The target is a lipoprotein, or possibly one domain of it, and the binder is an 85-residue minibinder with three helices.

Target sequence: MPQANATDIKQSNINSCVDGAVKYKVASKSDATKLCKCTIGVRSNMTIGQMWEIESYAKDKKDPSSLPYVKTMQKDLQQCTVGLDLKQPQKPA

Starting binder: NEEEALFGTLMFDENLSPRFQKRIIVFNIALIILVLAFFLIERKLKRKLKKGKISKKEKKKLEKKYKAEAIDFTLEMMEDLEKEL

The predicted pose of the binder on its target:
């Protein structure tokens, strides 16, 4: 797949996503790699304003999935999960 | 206007400060994990509803509870990751 213009920063986010997914017991390293490449790759056009809005919703205990652009991301994430063995996140030991 | 320009800036912009880039990394980990948790919660509860193990009213109640727990978990995770990264 062709990469977006901010390739170095995206790759850093993919690498950190893989480490986080493994740390929080969501997936194996192999499955986390597939998940993170897919989800971060398709989410490249999210803005800082959207990030702050999502953070505000979470801090107010409001459901961020009520936001239209989050619903779109959930659909993209759903496609990224096909064939993967994913588990509910758990705190590390 | 700096604040308005920042609002429209893509989160993967290479020109953001290193501190801001770290915050964005933590946010992306948290967002993906939260959205995945929501997906797994909805999938599990839909299966239980279809099998008749829970009512529609009970599904709504459990979904609200589990999503709130996932949000709390994700906020704690962001704090922990900011200390590590």

The site spans several target helices, a loop from Ser44 to Thr47 and a tail from Leu86 to Lys91. All structures and binding outcomes here are computed predictions, with nothing measured. Each step alters the parent, the best design so far, and is compared with it.

## Step 1: A68M

Q: Binder Ala68, in helix 3, has no lasting target contact. Might the A68M variant be expected to bind more poorly?

A: No; it should bind better, and it becomes the parent. Met68 rests against target Lys61, and binder Ile24 gains contact with target Met51. The longer side chain probably reaches surface that alanine cannot.

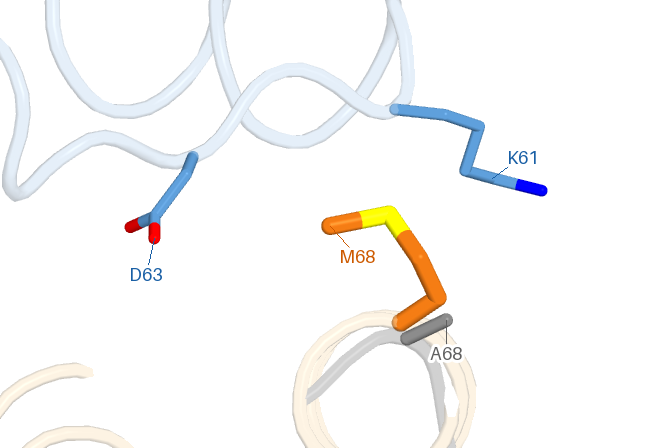
A68M near target Lys61 and Asp63, with the old side chain gray, the new one orange and target residues blue. Here and below, any dashes link polar atoms that lie close in one sampled model; the text counts only contacts that most of the models share.

## Step 2: F7A

Q: Binder Phe7, in helix 1, lies against target Gly49 and Trp52 and shares a backbone hydrogen bond with Gly49. Does the F7A variant lose predicted affinity?

A: No, predicted affinity is preserved, and the parent stays. Ala7 keeps that bond and the Trp52 contact, and its backbone also bonds to target Thr47. The ring seems dispensable.

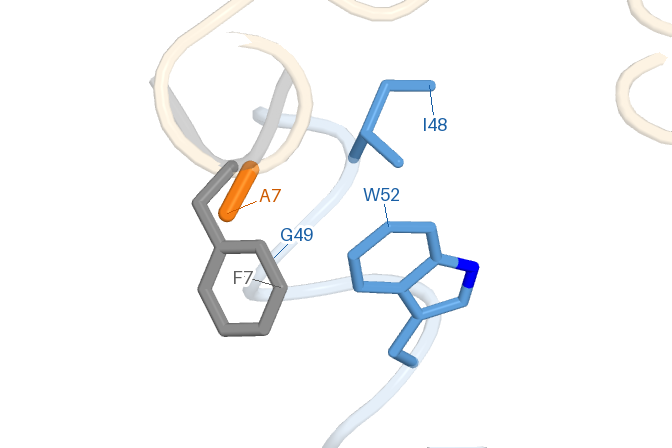
F7A beside target Ile48, Gly49 and Trp52.

## Step 3: F12L

Q: Binder Phe12, in the loop after helix 1, touches target Ile9, Lys10, Asn13, Ile40 and Ser44. Could you tell me if F12L is predicted to make a weaker binder?

A: Yes, a weaker binder is predicted, so Phe12 stays. Leu12 reaches only target Ile9, and the backbone bonds to target Ile48 and Gly49 disappear. The ring probably fills a broad pocket and steadies the adjoining backbone.

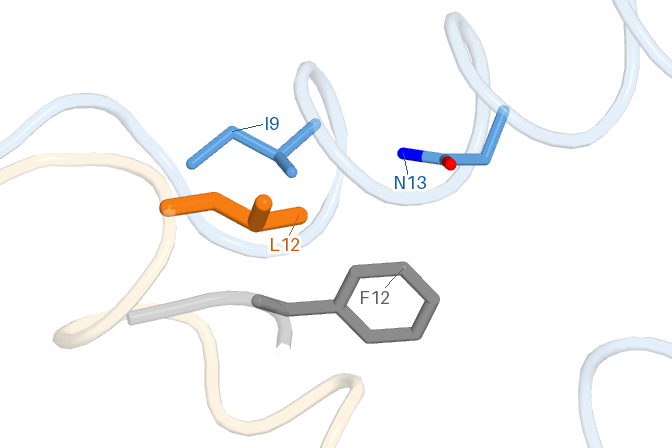
F12L near target Ile9 and Asn13, with the old binder laid onto the new pose.

## Step 4: T9V/I25K

Q: The binder's loop residue Thr9 pairs its backbone with target Ile48, while Ile25 in helix 2 touches target Asn13. What's the predicted binding verdict on T9V/I25K?

A: Indifferent: no real change is expected, and neither is kept. Val9 retains the backbone bond, which needs no threonine hydroxyl. Lys25 hydrogen-bonds to target Ser12 and touches Ser16, apparently an even trade.

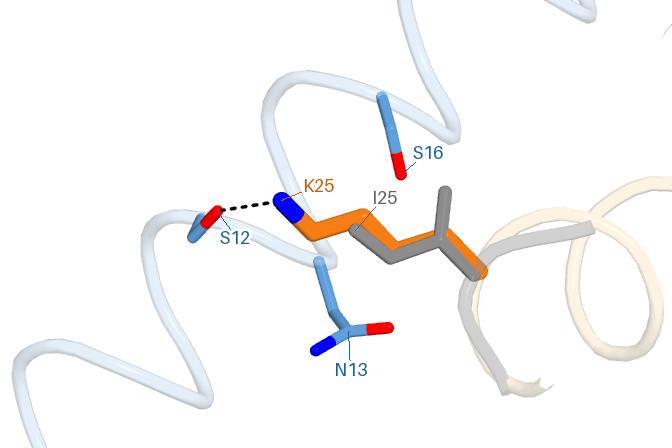
I25K beside target Ser12, Asn13 and Ser16.

## Step 5: F7A/L36I

Q: Binder Phe7 meets target Gly49 and Trp52, and binder Leu36, in helix 2, meets target Val26 and Leu86. Would modelled binding be better or worse after F7A/L36I?

A: Better, by prediction, and both changes carry forward. Ile36 keeps target Leu86 and exchanges Val26 for Leu35. Ala7 behaves as in step 2, and binder Asn28 gains a backbone hydrogen bond to target Arg43. Since F7A alone is neutral, the gain probably reflects the fit of isoleucine's different branching, alone or together with Ala7.

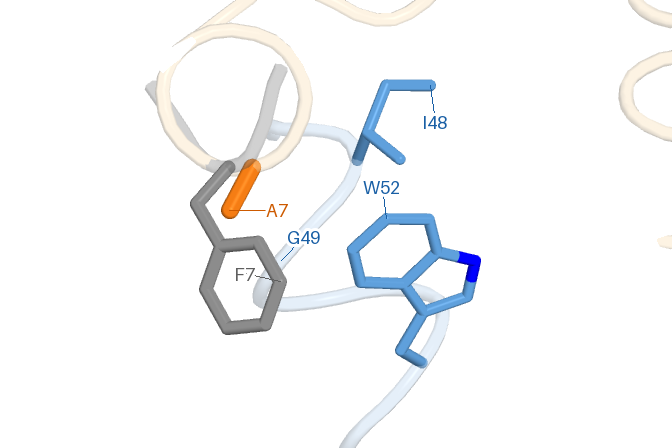
F7A with target Ile48, Gly49 and Trp52.

## Step 6: F27A

Q: Binder Phe27, in helix 2, sits among target Met46, Met51, Ile54 and Glu55. Might the F27A variant be expected to bind more poorly?

A: Yes, poorer binding is expected, and the parent stands. Ala27 touches only Met51, probably leaving a largely nonpolar hollow unfilled.

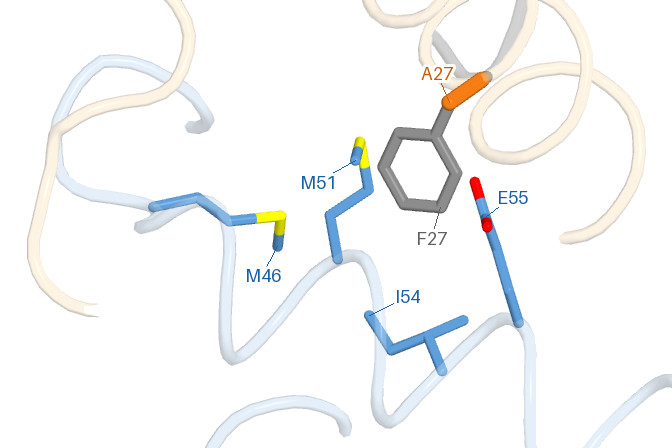
F27A among target Met46, Met51, Ile54 and Glu55.

## Step 7: L31H

Q: Binder Leu31, in helix 2, contacts target Met46 and Met73. Does the L31H variant lose predicted affinity?

A: No, it gains predicted affinity and becomes the parent. His31 hydrogen-bonds to target Arg43 and lies against both Arg43 and Ile54, while binder Asn28 and Ile32 now reach target Ile40. Some contacts elsewhere lapse, including binder Lys67's salt bridge to target Asp63, but a compact polar ring seems to suit this partly polar spot.

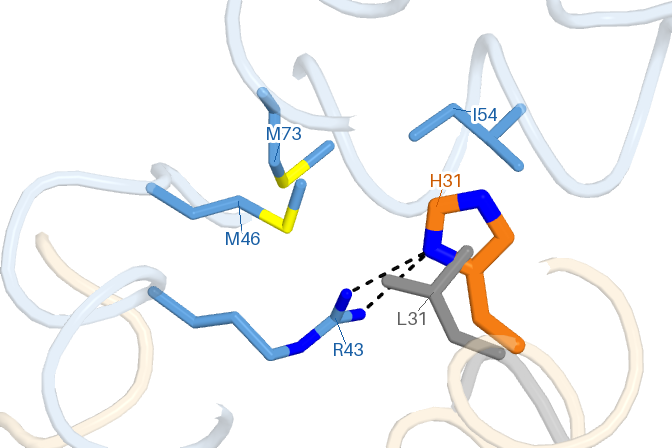
L31H among target Arg43, Met46, Ile54 and Met73.

## Step 8: A7L

Q: Binder Ala7 touches target Trp52 and bonds through its backbone to target Thr47 and Gly49. I wonder whether A7L is predicted to make a weaker binder?

A: Not weaker, just equivalent in the prediction, so Ala7 stays. Leu7 keeps these contacts and also leans on Gly49. With phenylalanine, alanine and leucine all tolerated, the backbone probably matters most here.

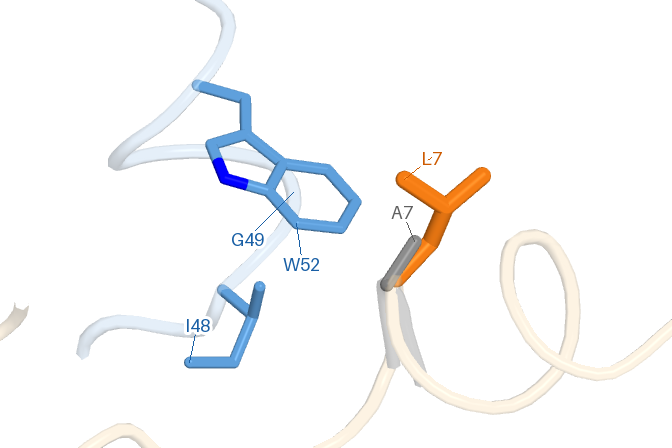
A7L beside target Ile48, Gly49 and Trp52.

## Step 9: L10H/A37T

Q: The binder's loop residue Leu10 touches target Asn45. Its Ala37, in helix 2, touches target Pro89 and makes a backbone hydrogen bond to Gln88. What's the predicted binding verdict on L10H/A37T?

A: Indifferent: binding should be similar, and the parent stays. His10 hydrogen-bonds to the Asn45 backbone, while Thr37 keeps Pro89 but loses the Gln88 bond. The changes may cancel, or each may matter little.

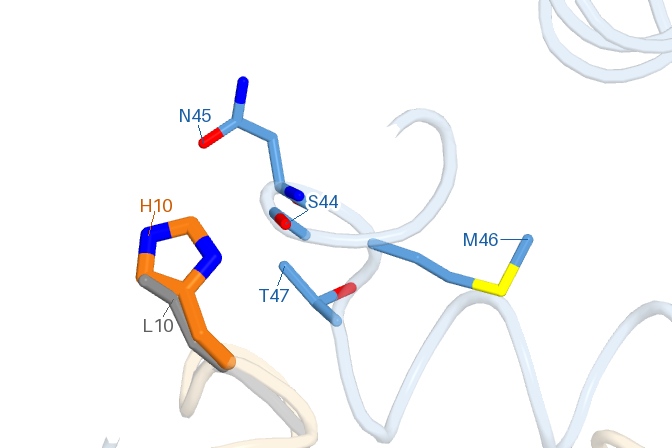
L10H beside target Ser44, Asn45, Met46 and Thr47.

## Step 10: T9N/N28V

Q: Binder Thr9 pairs its backbone with target Ile48. Binder Asn28, in helix 2, hydrogen-bonds to target Asn13 and Arg43 and touches Ile40. Would modelled binding be better or worse after T9N/N28V?

A: Far worse, by prediction, and both are dropped. Val28 touches Arg43 but makes neither hydrogen bond. Asn9 loses the backbone pairing and only grazes target Ser44, and binder Ala7 loses its contacts too. Either broken set of hydrogen bonds could explain the result, since neither change is tried alone.

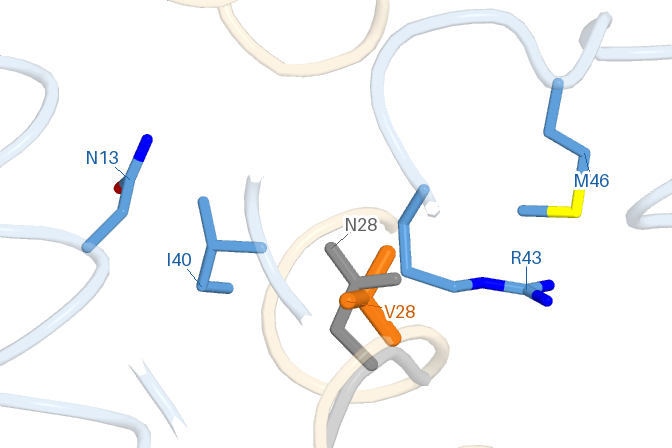
N28V among target Asn13, Ile40, Arg43 and Met46.

## Step 11: L16P

Q: Binder Leu16, in the loop before helix 2, rests on target Ile48. Might the L16P variant be expected to bind more poorly?

A: Yes, poorer binding is expected, so Leu16 stays. Pro16 makes no lasting target contact. The lost nonpolar contact is a likely cause, and proline may also constrain the loop unfavorably.

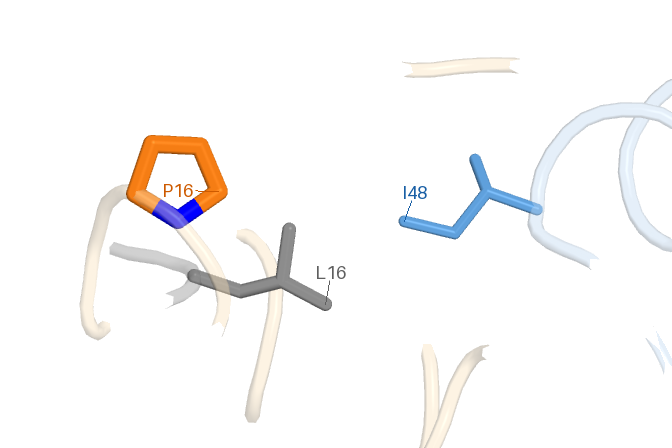
L16P near target Ile48.

## Step 12: Q21N

Q: Binder Gln21, in helix 2, only brushes target Ile9. Does the Q21N variant lose predicted affinity?

A: Yes, predicted affinity is lost, and Gln21 stays. The shorter Asn21 also just brushes Ile9, so its own contacts do not explain the result. The effect may be indirect, as binder Phe20 loses target Trp52 and binder Ile24 loses target Met51.

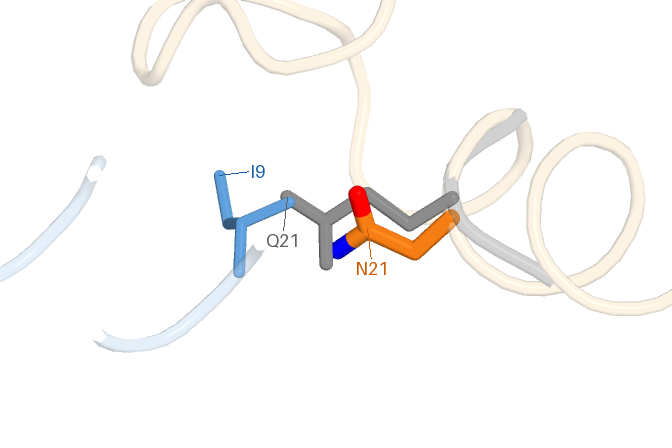
Q21N near target Ile9.

## Step 13: F27V

Q: Binder Phe27 spans target Met46, Met51, Ile54 and Glu55. Could you tell me if F27V is predicted to make a weaker binder?

A: Yes, it should be weaker, and the parent stands. Val27, like alanine, reaches only Met51. Being nonpolar is apparently not enough without the ring's reach.

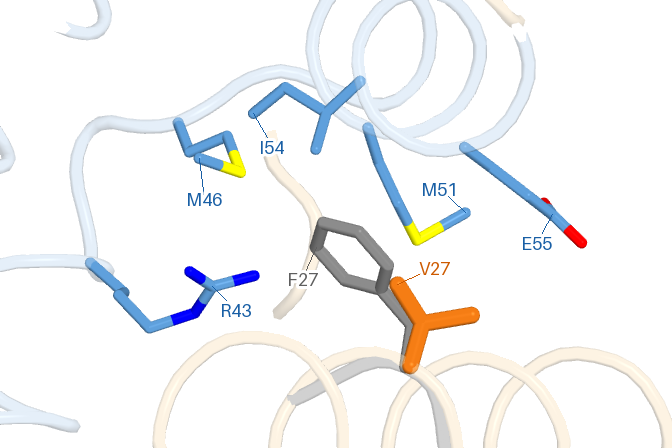
F27V among target Arg43, Met46, Met51, Ile54 and Glu55.

## Step 14: L6W/F27I

Q: Binder Leu6, in helix 1, touches target Ile48 and Trp52, and binder Phe27 touches target Met46, Met51, Ile54 and Glu55. What's the predicted binding verdict on L6W/F27I?

A: Unfavorable: weaker binding is expected, and neither is kept. Trp6 merely skims Ile48, while Ile27 keeps Met51 and Glu55 but misses Met46 and Ile54. This fits the other replacements of Phe27, though the bulky tryptophan may also contribute.

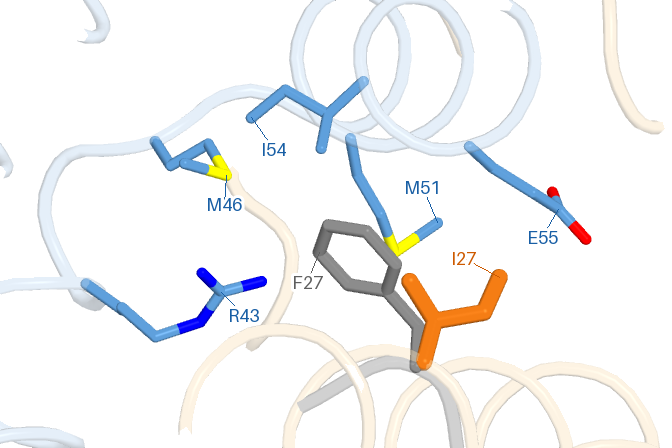
F27I among target Arg43, Met46, Met51, Ile54 and Glu55.

## Step 15: E14R

Q: The binder's loop residue Glu14 touches target Asn5. Would modelled binding be better or worse after E14R?

A: Neither; it should be similar, so Glu14 stays. Arg14 touches the same uncharged residue, suggesting that the sign of the charge matters little here.

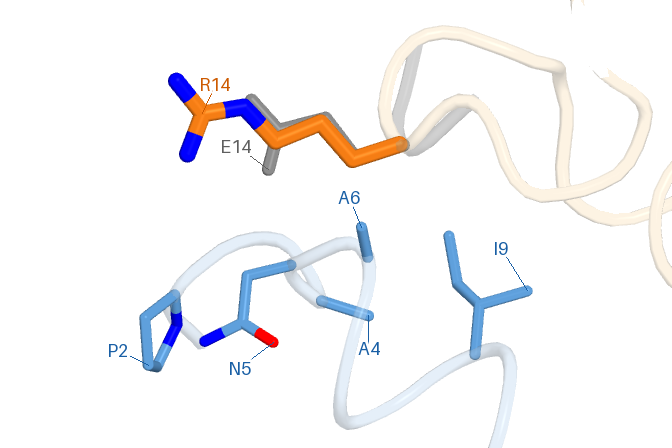
E14R near target Pro2, Ala4, Asn5, Ala6 and Ile9.

## Step 16: L40Y

Q: Binder Leu40, in helix 2, lies against target Lys87 and Gln88. Might the L40Y variant be expected to bind more poorly?

A: Yes, poorer binding is expected, and Leu40 stays. Tyr40 keeps only Gln88. Binder Ile32 also loses target Ile40 and Arg43, and binder Ile36 loses target Leu35, so the larger ring may shift how helix 2 sits.

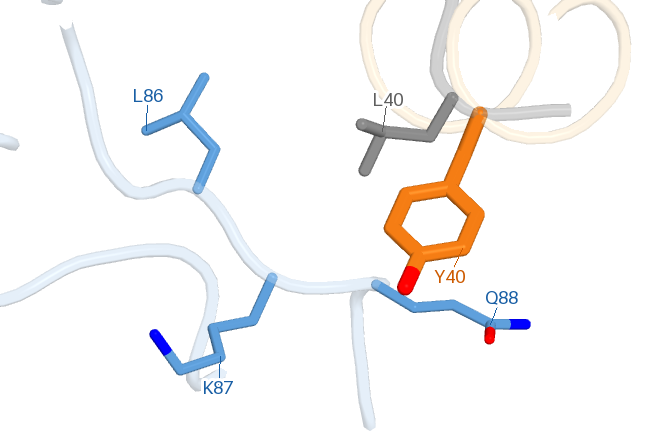
L40Y beside target Leu86, Lys87 and Gln88.

## Step 17: M77W

Q: Binder Met77, in helix 3, touches target Tyr24. Does the M77W variant lose predicted affinity?

A: Yes, a large loss is predicted, and the parent stands. Trp77 keeps Tyr24 and adds target Pro89, Gln90 and Lys91, but binder Ile32, Ile33 and Val35 lose target Ile40, Val26 and Gln74, respectively. Tryptophan may crowd a patch that binder Phe73 already covers, at the expense of helix 2.

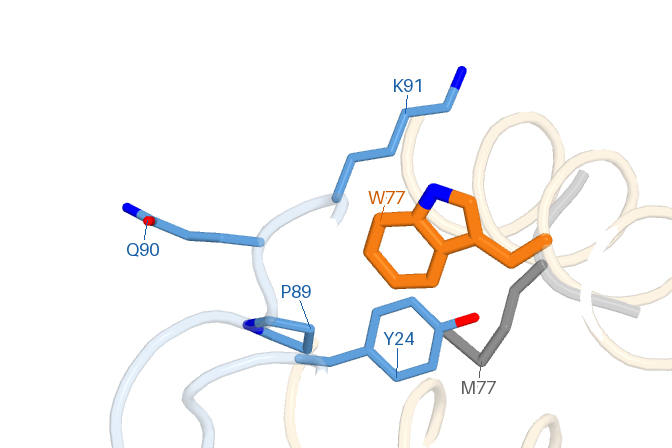
M77W beside target Tyr24, Pro89, Gln90 and Lys91.

## Step 18: H31W

Q: Binder His31 hydrogen-bonds to target Arg43 and touches Ile54. I wonder whether H31W is predicted to make a weaker binder?

A: Yes, a weaker binder is predicted, so His31 stays. Trp31 touches target Ile54, Pro64, Val70 and Met73 but gives up Arg43. Leucine also lacks that hydrogen bond and trails histidine, suggesting that the bond is worth more here than added nonpolar surface.

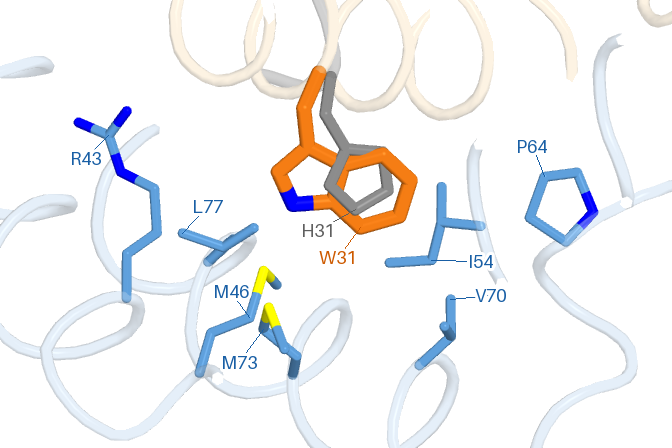
H31W among target Arg43, Met46, Ile54, Pro64, Val70, Met73 and Leu77.

## The best design

The best design is the step 7 variant, carrying F7A/L31H/L36I/A68M. It is predicted to bind far better than the start, and its interface is modelled with confidence.

Final binder: NEEEALAGTLMFDENLSPRFQKRIIVFNIAHIILVIAFFLIERKLKRKLKKGKISKKEKKKLEKKYKMEAIDFTLEMMEDLEKEL

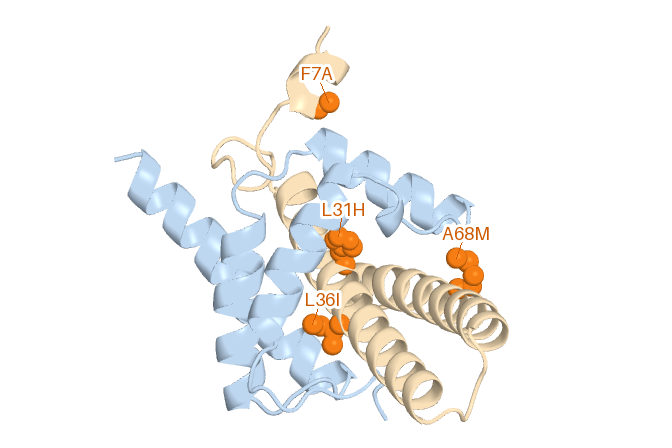
The whole final complex, with the target pale blue, the binder pale orange and the side chains that differ from the start as orange spheres.

## What this target wants

The predictions favor phenylalanine at binder positions 12 and 27, the first against target Ile9 and Ile40, the second among target Met46, Met51 and Ile54. They favor hydrogen-bonding side chains facing target Arg43: His31 and probably Asn28. Binder residues 7, 9 and 11 bond through their backbones to the target stretch from Met46 to Gly49, and side chains at 7 and 9 can vary where that pairing survives. Elsewhere on the binder, the preference is for medium-sized nonpolar residues, namely Leu16, Leu40, Met68, Met77 and probably Ile36. Positions 10, 14, 25 and 37 appear tolerant of the changes tried.

The predictions argue against shrinking Phe12 or Phe27, shortening Gln21, placing proline at 16, or putting large aromatic rings at 31, 40 or 77. A side chain that touches more of the target can still lower predicted affinity when other contacts give way.